An acetyltransferase domain presents a binder with a mixed chemical problem: its nonpolar side chains need covering, while its backbone groups need hydrogen-bond partners if water is shut out. The target here was the N-acetyltransferase domain of mycothiol acetyltransferase from Nocardioides sp., and the binder was an 85-residue miniprotein. All structures were predicted, and every effect on binding was computed from them rather than measured.

Target sequence: VTVRAFRADSGDAEEVLRVNAAAFAHHPEQGSMDATNLAERMAEPWFDPDGLLLATSAAADGGEQVLGFHWTKVHPGDAGAGAGPGVEVGEVYVVGIDPAAQGRGLGKVLTLAGLHHLAGRGVPEVLLYVESDNRPAIAVYAGLGFTHADDDTHVQYRR

Starting binder: QKFRIRMFMKLRLPDGTEVNIDVTLDSDGIITYVYEHDGVIETGTMTINDFLAKFGEELIDDEDDYSFYSNSDDENYFFERFFFQ

Structure prediction before any mutation:
């Protein structure tokens, strides 16, 4: 298994779509991301292909198979962003693990790689919004040092 | 930025023993790992990909069944924050 950044002209988009559909089969909103929607998100000014990290392995046909991904996001600095005006903030945006590859620590490894990427971008802070009943994710992020904020500290990013 | 991020994982070694492995990633992208097997402390430093080449087949994680996407517009989502120190 190898972690590497997304490559636009390599078949990676198709693999991200396949893994996303499998990982989010029970989440109609994210699980319904198609090629058009992915392309729209990748066309956003914040998109950084070096911040879309893939866990890969050799496929049986001699090619490469994506087992999971961590899509990071860097928000431009604006008023109301966590660290203050003009300061960029990182986000754990999407983590998708192929159900066939679960139980192997790939989510934790991809999270480490994504946080390393975000630190390299110079952001002082990383945020995320996690479903309140996603207990495994909450436990992992608490163990890394993420802290839960009350509702009155909720931040919306607008541009 | 200088930082260290610590994570605890598990290995199932070839002899069937399960051990806890302490993994720390630093700002240079270098992992330091530590685990104990049969009274012997095993440790080393390497890149993430060298770590996966060495231990990727042995990593297990019963708590790693999460996939998620971040959604700031849904009241059923918790807001979480991490600061690089």
């Amino acid at each position: 298994v190898t972690v590497r950044a997304f490559r636009a002209d390599s078949g990676d988009a198709e693999e991200v779509l396949r893994v996303n559909a499998a990982a989010f089969a029970h989440h109609p909103e994210q699980g319904s991301m198609d090629a058009t929607n992915l392309a729209e998100r990748m066309a956003e000014p914040w998109f950084d292909p070096d911040g879309l990290l893939l866990a890969t392995s050799a496929a049986a046909d001699g090619g490469e198979q994506v087992l999971g991904f961590h899509w990071t996001k860097v928000h431009p600095g604006d008023a109301g962003a966590g660290a203050g005006p003009g300061v960029e903030v990182g986000e754990v945006y999407v983590v998708g693990i192929d159900p066939a590859a679960q139980g192997r620590g790939l989510g934790k490894v991809l999270t480490l790689a994504g946080l390393h990427h975000l630190a390299g971008r110079g952001v002082p802070e990383v945020l995320l919004y996690v479903e309140s009943d996603n207990r495994p994710a909450i436990a992992v992020y608490a163990g890394l040092g993420f802290t839960h904020a009350d509702d009155d500290t909720h931040v919306q990013y607008r541009r | 930025q200088k930082f260290r991020i610590r994570m605890f994982m598990k290995l199932r070694l070839p002899d069937g023993t399960e051990v806890n492995i302490d993994v720390t990633l630093d700002s240079d992208g270098i992992i330091t790992y530590v685990y104990e097997h049969d009274g012997v402390i095993e440790t080393g430093t390497m890149t993430i990909n060298d770590f996966l080449a060495k231990f990727g087949e042995e990593l297990i994680d019963d708590e790693d069944d999460y996939s998620f996407y971040s959604n700031s517009d849904d009241e059923n989502y918790f807001f979480e924050r991490f600061f690089f120190q």

Each mutant carried two swaps in the binder and was compared with the parent, the best design up to that point.

With N49->I/E80->N, predicted binding was weaker. In the binder's helix, N49 had hydrogen-bonded to the backbone of target V3, which isoleucine only grazed. On the binder's C-terminal strand, N80 kept the backbone pairing with target L128 but lacked the glutamate's hydrogen bonds to target H148. Either loss could have been responsible.

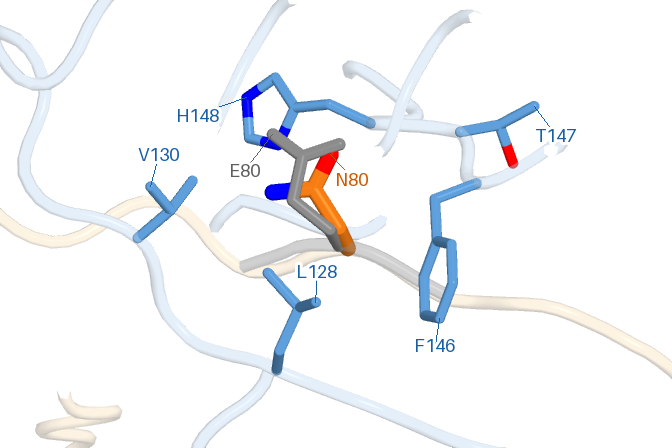
E80->N beside target L128, V130, F146, T147 and H148, with the old side chain gray, the new one orange and target residues blue. Throughout, dashed lines are the polar contacts of just the one model drawn; only those that persist from model to model count as bonds in the text.

D61->N/F78->G ranked lower. Neutralizing loop residue D61 removed a salt bridge to target K108. Glycine at strand position 78 gave up the ring's packing against target I138 and H148, and its backbone partner shifted from target V130 to S132. The starting design remained the parent.

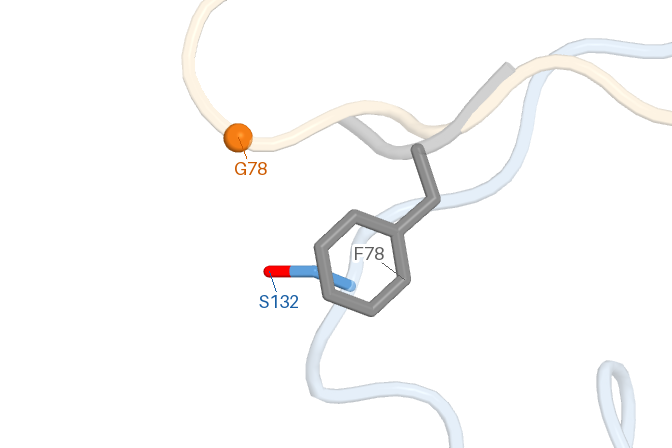
F78->G beside target S132, with the old binder superimposed on the new pose.

I5->L/E80->L brought a predicted gain and became the parent. On the binder's first strand, L5 kept its contacts with target L112 and L115 and also reached L144. L80 gave up the hydrogen bonds to target H148 but added V130 to its packing against L128, F146 and H148. Such nonpolar surroundings plausibly suited leucine better than a carboxylate, although the two swaps could not be credited separately.

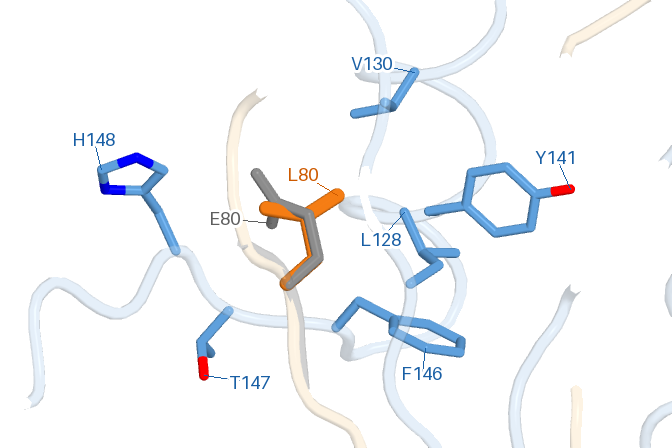
E80->L among target L128, V130, Y141, F146, T147 and H148.

The mutant F82->Q/F84->Y ranked below this new parent. Strand residue F82 had rested against target L144, G145 and F146. Glutamine hydrogen-bonded to the backbone of target L144 but no longer packed against that residue. Near the binder's C terminus, Y84 gained a hydrogen bond to the backbone of target L115 and lost contact with L118. The added polar bonds apparently did not repay the lost nonpolar packing.

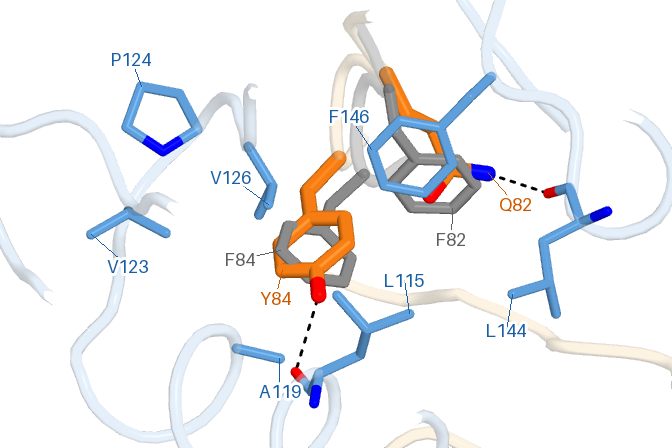
F82->Q and F84->Y with target L115, A119, V123, P124, V126, L144 and F146.

M9->E/S67->Y produced a large predicted loss. On the first strand, E9 touched target K108 instead of G105, without forming a salt bridge. In the binder's long loop, S67 had hydrogen-bonded to target I97 and N134. Tyrosine lay against target A23 and F24 but made neither bond, suggesting that a small polar residue fitted better.

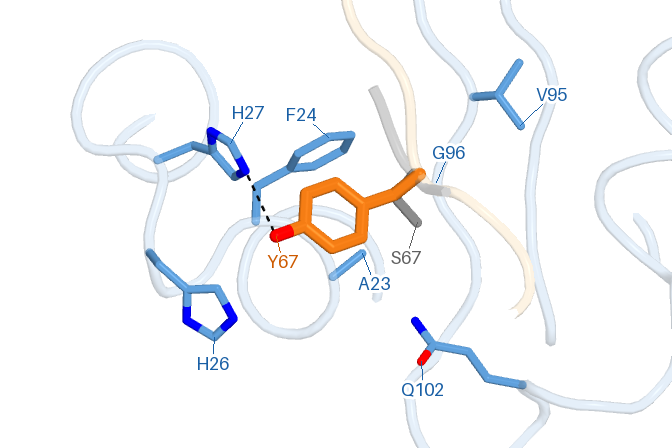
S67->Y near target A23, F24, H26, H27, V95, G96 and Q102.

L80->W/R81->W left predicted binding about the same. W80 extended the leucine's contacts to target I138, Y141 and A142. Its strand neighbor W81 lay against target T147 and H148, but surrendered the arginine's salt bridges to E125 and D151. Better packing may have offset the lost charge pairs. The parent was retained.

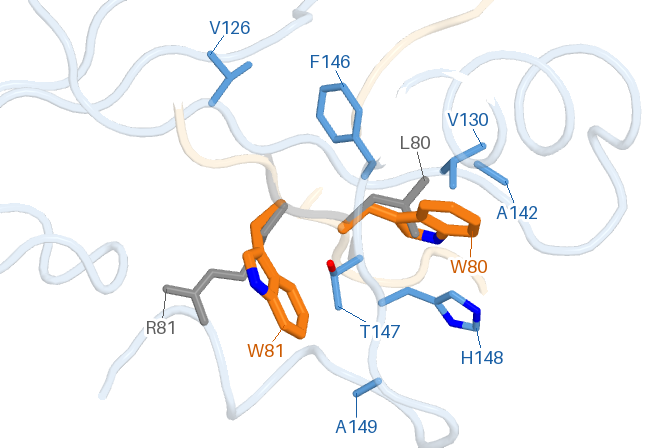
L80->W and R81->W with target V126, V130, A142, F146, T147, H148 and A149.

Predicted binding was much weaker for N49->M/N71->M. M49 touched target V3 but, like isoleucine earlier, could not hydrogen-bond to its backbone. In the long loop, M71 lost the asparagine's hydrogen bond to target E29 and only brushed Y129. Both swaps thus gave up a polar contact for little in return.

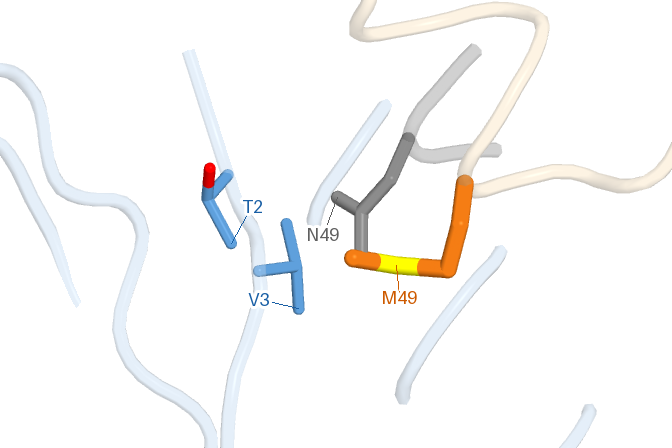
N49->M beside target T2 and V3.

G29->I/Y77->F ranked far lower. Binder G29, on the third strand, had made a backbone hydrogen bond to target H116. Isoleucine replaced this with packing against target A113 and H116. F77 retained the tyrosine's contacts with target Y129, V130 and E131, so suspicion fell mainly on position 29, where a branched side chain may have strained the backbone.

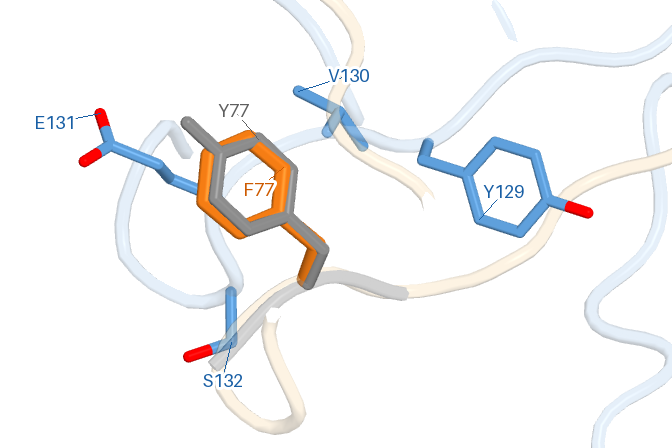
Y77->F beside target Y129, V130, E131 and S132.

For F78->W/L80->G, the ranking was essentially unchanged, and the parent stayed. G80 kept only its backbone pairing with target L128. W78, however, reached target L128, V130 and F146, which L80 had covered. Residues two apart on a strand point the same way, so the larger ring probably filled in for the missing leucine.

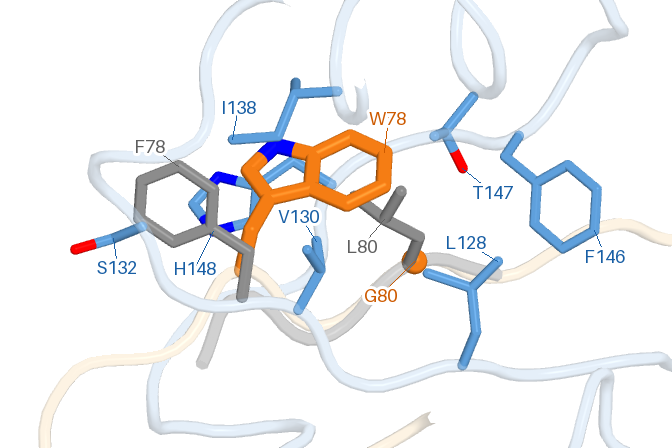
F78->W and L80->G with target L128, V130, S132, I138, F146, T147 and H148.

R6->Q/I60->M made no appreciable difference to predicted binding and was not kept. Either residue at strand position 6 only skimmed target G143 and L144, and either at loop position 60 hardly met target G103. Such peripheral side chains presumably had little to gain or lose.

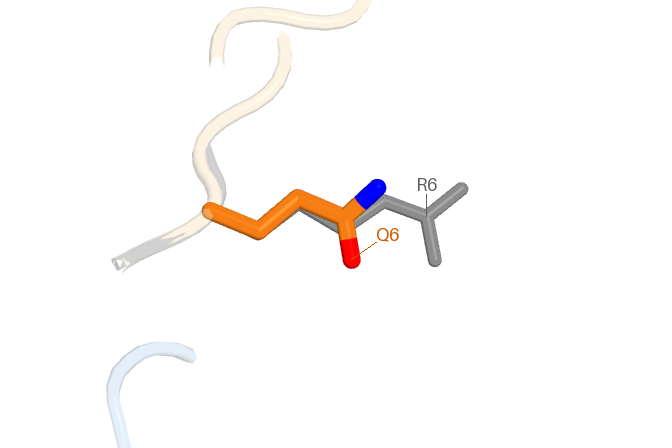
R6->Q, with no target residue near enough to be drawn.

Predicted binding was stronger with N71->T/F84->Y, which became the parent and retained L5 and L80. T71 exchanged the hydrogen bond to target E29 for backbone pairing with Y129, a bond that M71 had not made. Y84 hydrogen-bonded to the backbone of target L115 and A119 while packing against both, along with V123, P124 and V126. Tyrosine can cover nonpolar surface and satisfy backbone groups at once. Its earlier appearance in a lower-ranked mutant suggested that Q82 had been costly there, though T71 could also have supplied the gain here.

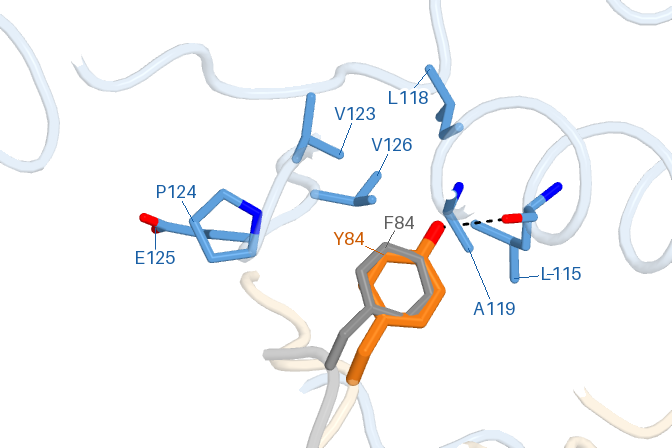
F84->Y among target L115, L118, A119, V123, P124, E125 and V126.

Y69->P/F82->L gave a predicted loss. In the long loop, proline stayed against target F24 and Q30 but lost the tyrosine's hydrogen bond to N20 and its contact with V94. L82 touched target L115 in place of L144. Both replacements for F82 had now lost packing on target L144 and appeared in lower-ranked mutants, consistent with a preference for the ring.

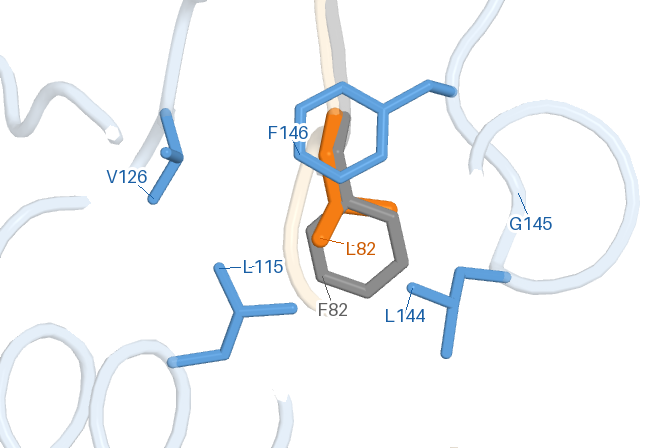
F82->L with target L115, V126, L144, G145 and F146.

L52->V/F78->V ranked beneath the parent. In the binder's helix, V52 still met target V1 and V109, so its contacts explained little. V78 kept its backbone pairing with target V130 but fell short of H148. Together with the glycine and tryptophan variants, this pointed to a need for bulk at position 78.

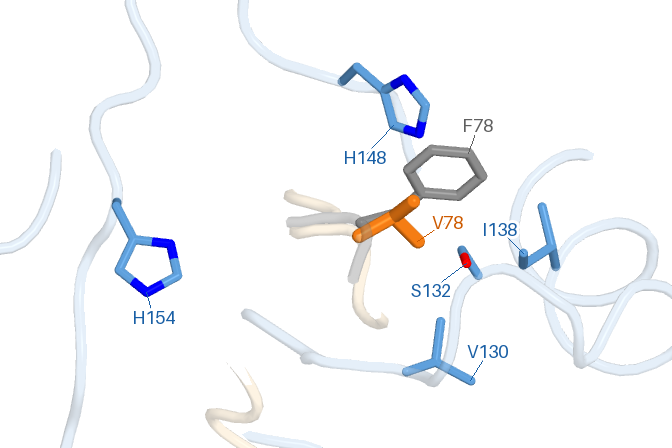
F78->V near target V130, S132, I138, H148 and H154.

A large predicted loss followed L52->K/F68->L. K52 placed a charged side chain among target V1, V3 and V109, where no acidic partner balanced it. In the long loop, L68 kept its backbone pairing with target V95 and still touched V130 and Y141, but lost the ring's packing against V92, V95, L128 and A137. A poorly placed charge and an underfilled pocket were both plausible causes.

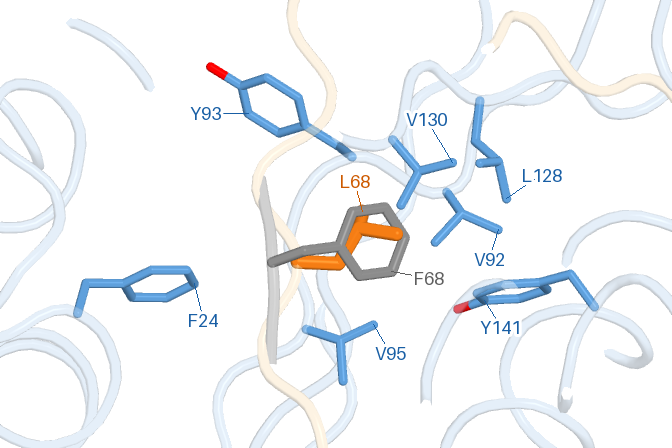
F68->L among target F24, V92, Y93, V95, L128, V130 and Y141.

G29->E/F83->K made predicted binding much weaker. E29 of the binder kept the backbone hydrogen bond to target H116 and added packing there. On the C-terminal strand, K83 lost the ring's packing against target E125 and formed no salt bridge with it. The contacts hardly accounted for so large a drop. Because both replacements for G29 accompanied large losses, whether or not that hydrogen bond survived, glycine's small size or backbone freedom may have been what mattered.

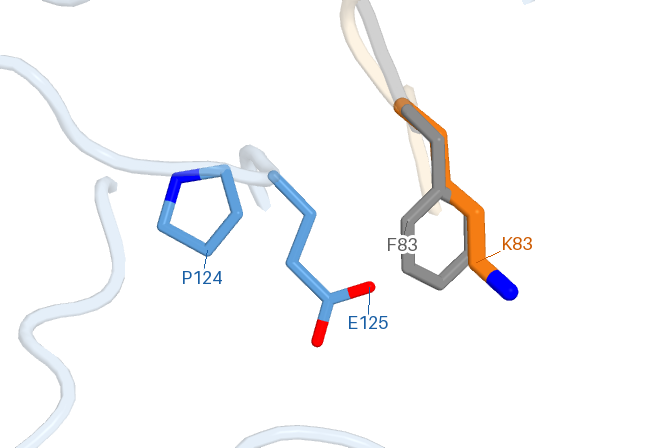
F83->K beside target P124 and E125.

The best design overall carried I5->L/N71->T/E80->L/F84->Y. It ranked far above the starting design, and its interface was predicted with confidence.

Final binder: QKFRLRMFMKLRLPDGTEVNIDVTLDSDGIITYVYEHDGVIETGTMTINDFLAKFGEELIDDEDDYSFYSTSDDENYFFLRFFYQ

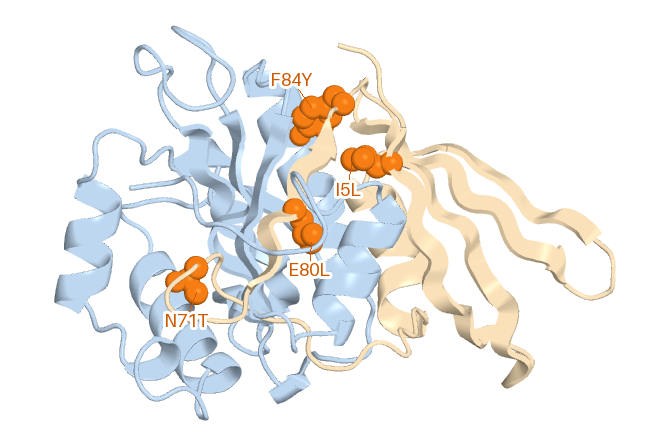
The final complex, with the target pale blue, the binder pale orange and the side chains changed from the start shown as orange spheres.

Since no swap was made alone, the preferences at individual positions remained inferences. The predictions favored a binder whose C-terminal strand paired with the target backbone at V126, L128 and V130 and laid large nonpolar side chains across it. That meant an aromatic ring at binder position 78, phenylalanine at 82, and leucine at 80, where glycine was tolerated alongside W78. Tyrosine at 84 added hydrogen bonds to the target helix, against which binder L5 also packed. In the long loop, the predictions favored F68 in the pocket by target V92 and Y141, flanked by the hydrogen-bonding S67 and Y69, with T71 pairing with target Y129.

Elsewhere, the higher-ranked designs kept binder G29 beside target H116, N49 bonded to target V3, L52 among the target's valines, and D61 paired with target K108. The changes to avoid, on these predictions, were shrinking the rings at binder positions 68, 78 and 82, adding a side chain at 29, putting charge into nonpolar patches, and trading a hydrogen bond or salt bridge for a side chain that gained little packing.